The starting design was a 71-residue minibinder directed at a DNA helicase from Pseudonocardiaceae.

Target sequence: MSDVVGRLPVPLGQSALIVFQNRDLKRCTALLREANVPFLPLDKYTGELDDKLKIGTVYRAKGLDFQAVLVVRFAAADAGGEAAVQELRELRERQELVAATRARDFLWWGDVESL

Starting binder sequence: SIPLFLLTAFMSAKEKIKFFKKHFKVIEEDKGDYILYYLYDKNGNYIGYYIRYKNAKREVQHLHVKDYRLN

Folding the sequences together gives this model.
């Protein structure tokens, strides 16, 4: 296990990494492999307990619950911190993201700016 | 190496803040309902920001970072 896995405040098996697009799923999958993070694609998730990070799209995550959810977007523009707060509030009002992810204890919103 | 966003994924707010202060120069701005942390590398280059929301019923965090790798 990498040092990344050992730092999680929530068990990996109770956590999910969620993206909006299949191209981002492929990128995150490659990164998880590079980092030696054990993962299970949501396409194959049956609800059985394991020690693997679930990974999938928002669509595939619909109706599922996780203790922790990290939502990741790539190529997001840096609009500044105050604009980001407003954007998150608007997403919560739409309820689409929250309902799809169903994070129980922790919701992390991650934007990764392309180099 | 591992991208910064993945390295810090699922850390608690306290663990993230400690990690950022260890590896970066951090400028903190308390806005009342949330705290903004601006992140700069040791050379002063802007890396991104981290937001910790207060008054949420669950822990809600927002990280915006360059596709940066800590060596």
């Amino acid at each position: 296990m990498s040092d990344v896995v050992g730092r999680l405040p929530v068990p990996l098996g109770q956590s999910a990494l969620i993206v909006f697009q299949n191209r981002d799923l492929k990128r995150c999958t490659a990164l998880l492999r590079e980092a030696n993070v054990p993962f299970l694609p949501l396409d194959k998730y049956t609800g059985e307990l394991d020690d693997k990070l679930k990974i999938g799209t928002v669509y595939r995550a619909k109706g599922l619950d996780f203790q922790a959810v990290l939502v990741v977007r790539f190529a997001a523009a840096d609009a500044g911190g105050e604009a980001a707060v407003q954007e998150l509030r608007e997403l919560r009002e739409r309820q689409e993201l929250v309902a799809a992810t169903r994070a129980r204890d922790f919701l992390w919103w991650g934007d990764v700016e392309s180099l | 190496s591992i991208p910064l966003f993945l390295l810090t994924a699922f850390m608690s707010a306290k663990e993230k803040i400690k990690f950022f202060k260890k590896h970066f120069k951090v400028i903190e701005e308390d806005k009342g309902d949330y705290i903004l942390y601006y992140l700069y590398d040791k050379n002063g280059n802007y890396i991104g920001y981290y937001i910790r929301y207060k008054n949420a019923k669950r822990e809600v965090q927002h990280l915006h970072v360059k596709d940066y790798r800590l060596n």

The binder's first helix laid F5, L6 and F10 against a hydrophobic surface that included target L31, L32, L53, L70 and V72. Its fourth strand, through E59, Q61, L63 and V65, paired backbone to backbone with the target stretch from D105 to E113. All structures and effects on binding described here were computed, and none was measured.

## Variant 1: L6F

L6F appeared beneficial to predicted binding. Like the leucine, this first-helix phenylalanine rested on target L31 and L32, and its broader ring may have covered them better. Binder I2 also reached target E34, while K31, Y34 and L36 lost their contacts. L6F entered the working design.

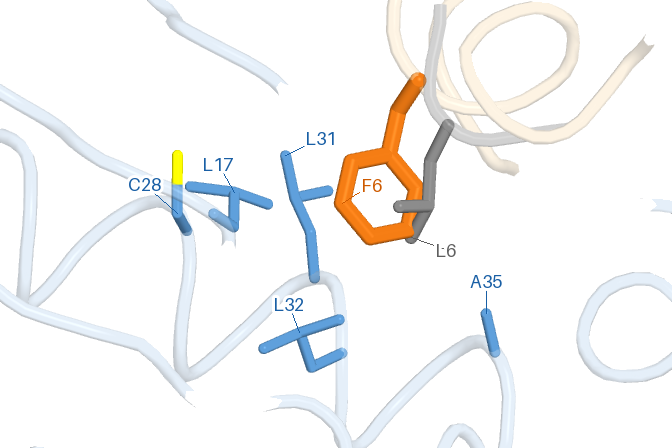
L6F near target L31, L32 and A35, with the old side chain gray, the new one orange and target residues blue. In every panel, a dashed line is a polar contact in that particular model; only those that persist from model to model count as bonds in the text.

## Variant 2: Q61R

For Q61R, the likely result was worse binding. Arginine kept the strand's hydrogen bonds to target L107 and W109 and its contact with W108, but no longer touched F106. A long, charged side chain may have suited this aromatic surface poorly.

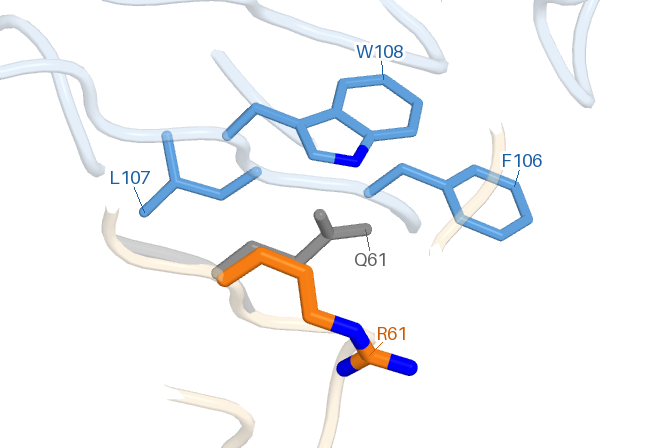
Q61R beside target F106, L107 and W108.

## Variant 3: Y49D and H64S

This variant was expected to bind less tightly than the working design. In the third strand, aspartate gave up the tyrosine's contact with target A84. In the fourth, serine lost the histidine's hydrogen bond to target E113 and only grazed D111. Either loss could have been responsible.

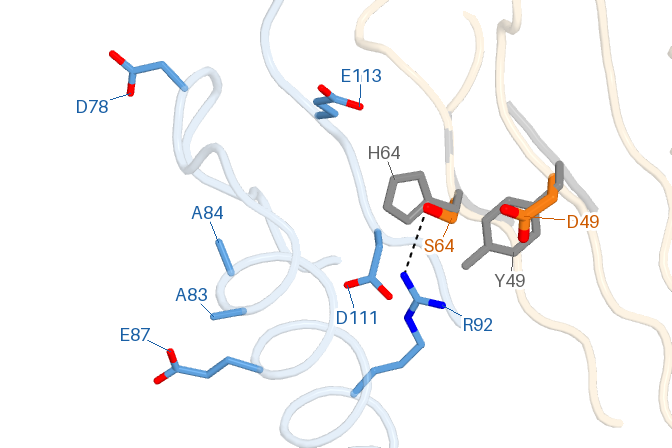
Y49D and H64S with target A84, D111 and E113.

## Variant 4: E59M

E59M sharply weakened predicted affinity. Methionine preserved the fourth strand's backbone bonds to target D105 and L107 and still lay against F106, yet the binder shifted on the target. The residue's own contacts did not explain the loss.

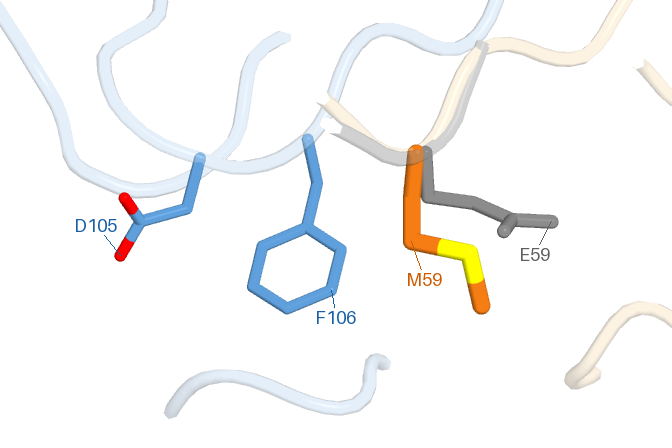
E59M beside target D105 and F106.

## Variant 5: F10L and H64D

Together, F10L and H64D appeared highly detrimental to modelled binding. F10 had touched target V4, L8, L53 and L70 and made a backbone bond to L8, whereas leucine kept only L70. Aspartate at 64 lost the hydrogen bond to target E113 and brought a negative charge close to both D111 and E113, where repulsion was plausible.

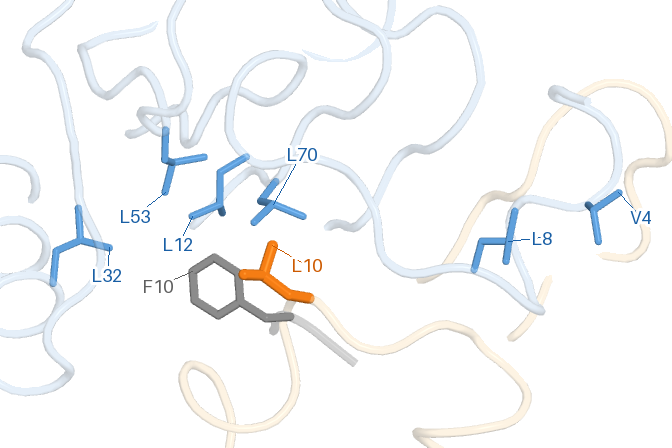
F10L among target V4, L8, L53 and L70.

## Variant 6: F10Y

The prediction for F10Y was much worse binding. Tyrosine retained target L8, L53 and L70 but lost V4. Its added hydroxyl was probably the difficulty, since burying a polar group among hydrocarbon side chains is costly.

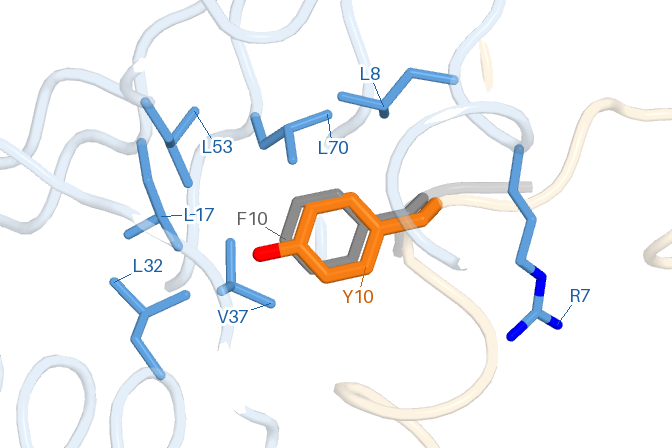
F10Y among target L8, L53 and L70.

## Variant 7: F6A

The F6A variant was predicted to hold the target less tightly. Where the ring had covered target L31 and L32, alanine merely brushed V4 and L31. The binder shifted, and its I2 and F5 lost contacts along the same target helix. Two salt bridges returned elsewhere without compensating, which suggested that position 6 needed hydrophobic bulk.

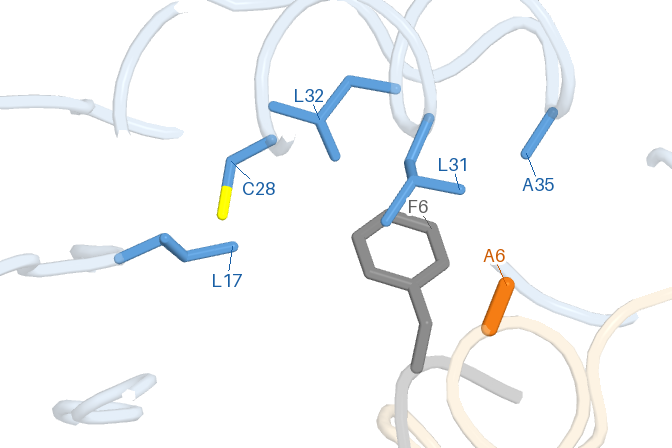
F6A facing target L31, L32 and A35.

## Variant 8: V65L

V65L greatly reduced computed affinity. The backbone bonds to target D111 and E113 survived, but binder Q61 parted from target F106 and binder D67 from target V112. Valine, branched at its beta carbon, favors strands and may have held this segment in better shape.

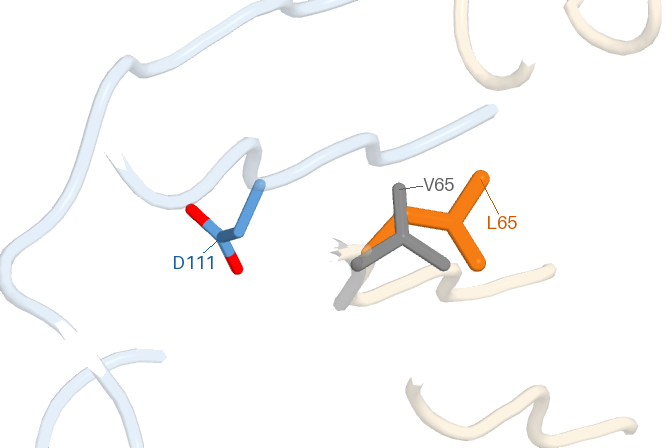
V65L next to target D111.

## Variant 9: H64K

H64K appeared inconsequential for predicted binding. Lysine stayed against target D111 and exchanged the histidine's hydrogen bond to E113 for a salt bridge, while binder F10 lost target V4. Either side chain seemed an adequate partner for the acidic pair, and histidine was retained.

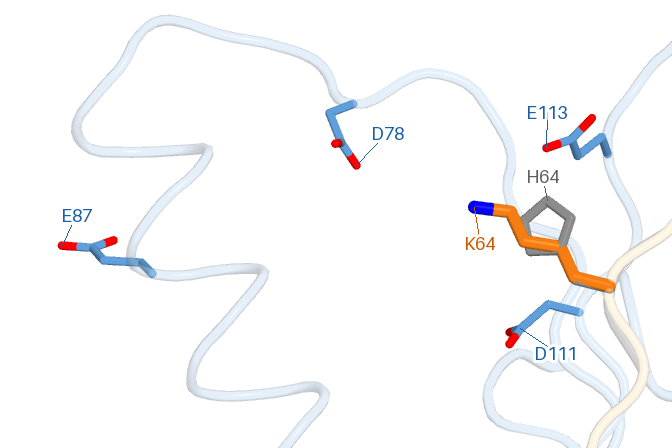
H64K near target D111 and E113.

## Variant 10: Y49R

For Y49R, the computed verdict was little change in binding. Arginine made no lasting contact in place of the tyrosine's with target A84, so that contact seemed dispensable. This hinted that H64S had been the costly part of variant 3, although aspartate at 49 was never tested alone. Tyrosine stayed.

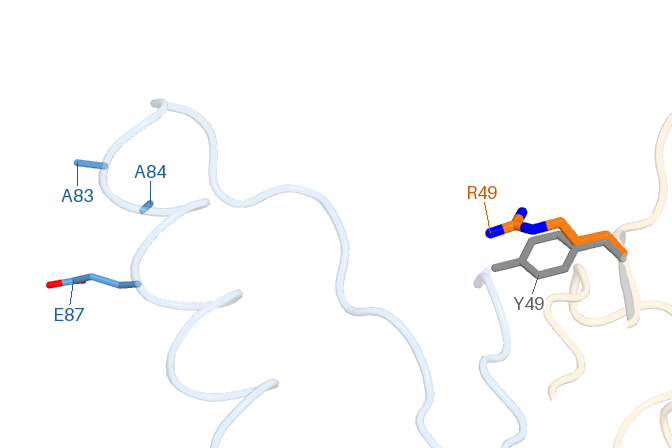
Y49R near target A83, A84 and E87.

## Variant 11: F5W and V60T

This variant was expected to bind more tightly than the working design. In the first helix, tryptophan kept the phenylalanine's contacts with target L31, V72, F74 and V112 and added C28 and W108. Threonine, strand-favoring like valine, remained against target L107. Binder F6 gained target A35 and binder R58 gained target A103, while binder K16 drew away from target W108. Fuller packing by the larger ring was a plausible cause, but neither replacement was isolated. Both were carried forward.

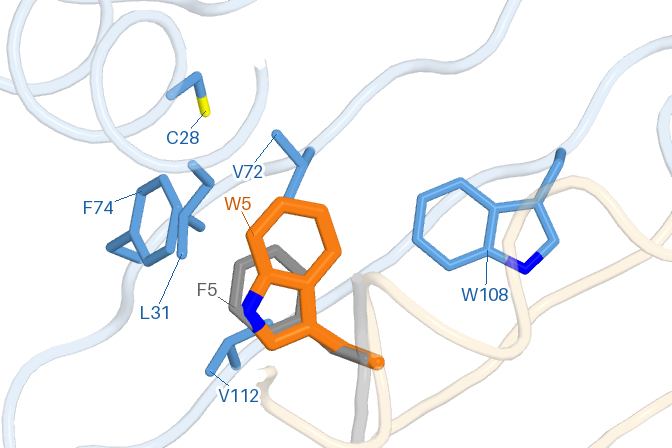
F5W among target C28, L31, V72, F74, W108 and V112.

## Variant 12: A9L and Q61W

The pair A9L and Q61W lowered predicted affinity. In the first helix, alanine had touched target W108, whereas leucine reached L17 and L70 instead. Tryptophan at 61 kept the strand pairing and target W108 but lost F106. Binder W5 also lost target C28, and binder H62 its bond to target D111. Either larger side chain might have crowded the interface.

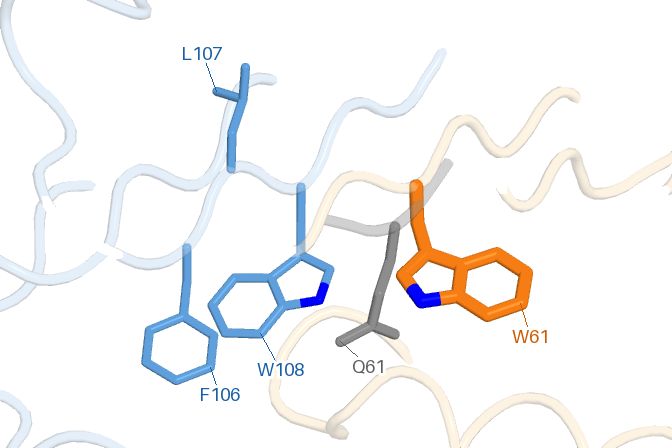
Q61W beside target F106, L107 and W108.

## Variant 13: F10L

On its own, F10L appeared neutral for modelled binding and was not adopted. Leucine lost target V4 and L53 but kept L8, L70 and the backbone bond to L8. The site thus seemed to tolerate a smaller nonpolar residue. This implicated H64D in variant 5, though the working design had since changed.

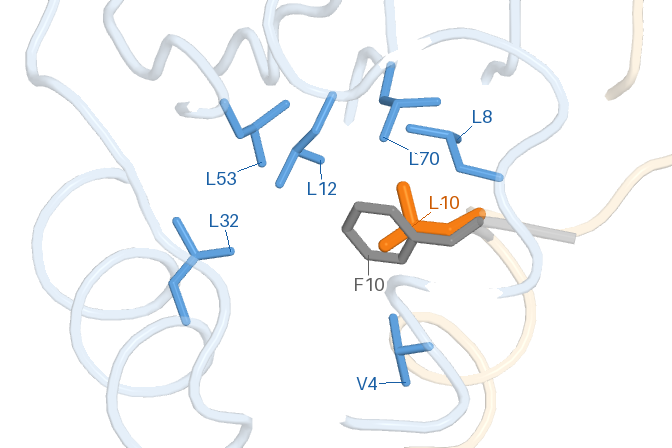
F10L with target V4, L8, L53 and L70.

## Variant 14: D67A

The likely consequence of D67A was worse binding. In the loop after the fourth strand, alanine kept the backbone bond to target E113 but lost the salt bridge with R27 and the contact with V112. Binder H64 also packed less closely with target E113. The aspartate had probably helped secure this end of the strand.

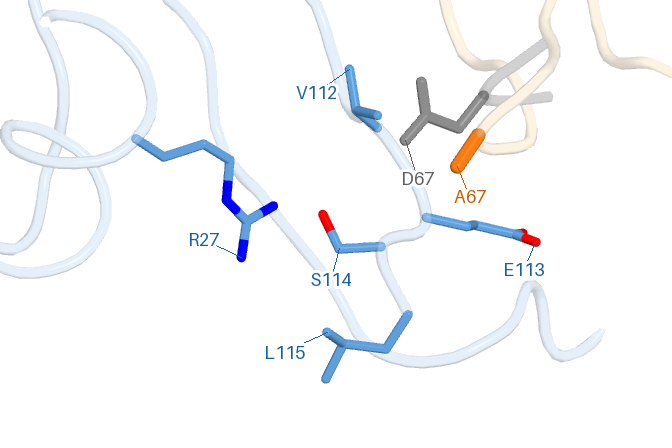
D67A near target R27, V112 and E113.

## Variant 15: K16A

The K16A variant was predicted to bind more tightly, and it became the working design. This second-helix lysine had only skimmed target W108, and alanine made no persistent contact. Binder H62 moved its hydrogen bond from target D111 to the backbone of W109. The contacts gave no clear explanation, though removing a charge from the edge of a hydrophobic surface may have helped.

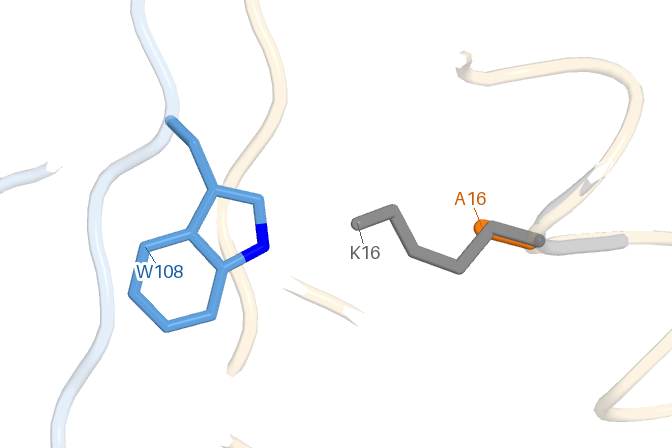
K16A near target W108.

## Variant 16: Q61K and D67S

Combining Q61K and D67S severely weakened computed affinity. Lysine reproduced the glutamine's contacts with target L107, W108 and W109, while serine kept the backbone bond to target E113 but lost V112. Binder H62 switched back to target D111, and binder K66 left target L115 for a salt bridge with E113. Earlier single replacements at both positions had fared worse, so both may have contributed.

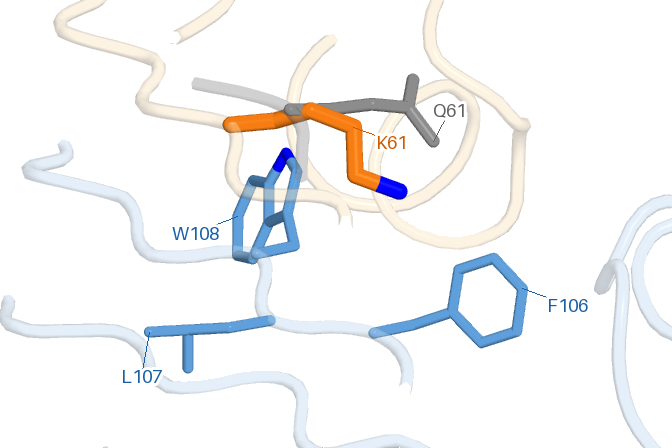
Q61K beside target F106, L107 and W108.

## Variant 17: Q61H and V65Q

Q61H with V65Q appeared strongly detrimental to predicted binding. Both kept their backbone bonds, and histidine added contact with target F106. However, binder H62 lost its bond to target W109, and binder K66 lost target L115. Removing valine may again have unsettled the strand, but the two effects could not be separated.

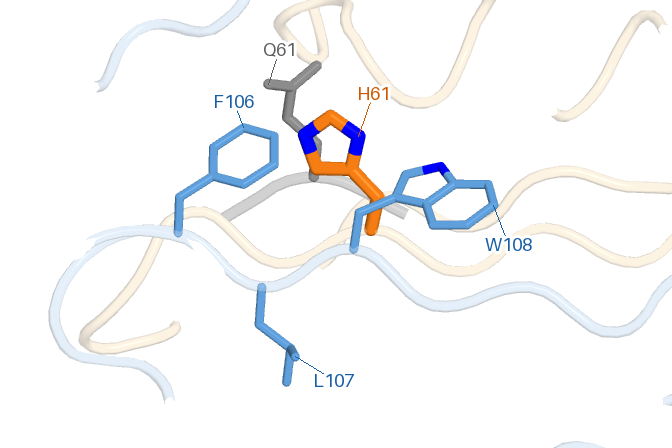
Q61H with target F106, L107 and W108.

## What the target wanted

The best design carried F5W, L6F, K16A and V60T. It was predicted to bind far better than the starting design, with a confidently modelled interface.

Final binder sequence: SIPLWFLTAFMSAKEAIKFFKKHFKVIEEDKGDYILYYLYDKNGNYIGYYIRYKNAKRETQHLHVKDYRLN

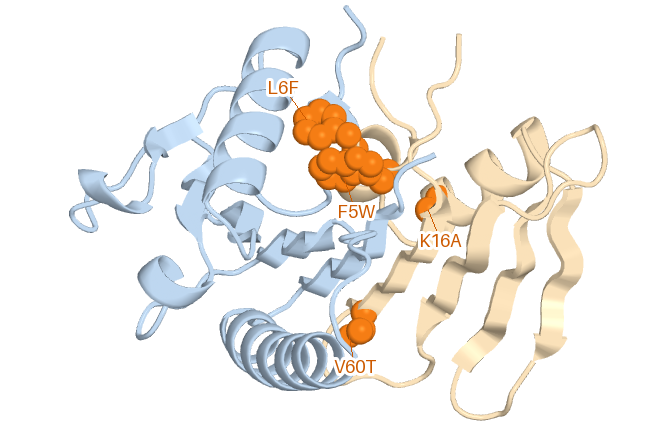
The final complex, with the target pale blue, the binder pale orange and side chains that differ from the start as orange spheres.

The predictions favored a hydrophobic first helix with large aromatic residues at binder positions 5 and 6: tryptophan, introduced alongside T60, between target C28, F74 and W108, and phenylalanine over target L31 and L32. Position 10, facing target L8 and L70, accepted phenylalanine or leucine but not the more polar tyrosine. Alanine was preferred to lysine at 16, and the tyrosine at 49 was replaceable by arginine.

The other anchor was the fourth strand, paired with target D105 to E113. Its backbone bonds persisted even in poor variants, so side chains still mattered. The predictions favored keeping E59, Q61, V65 and D67, with histidine or lysine at 64 facing target D111 and E113. They argued against shrinking position 6 to alanine, lengthening the valine at 65 and, less directly, placing a negative charge at 64.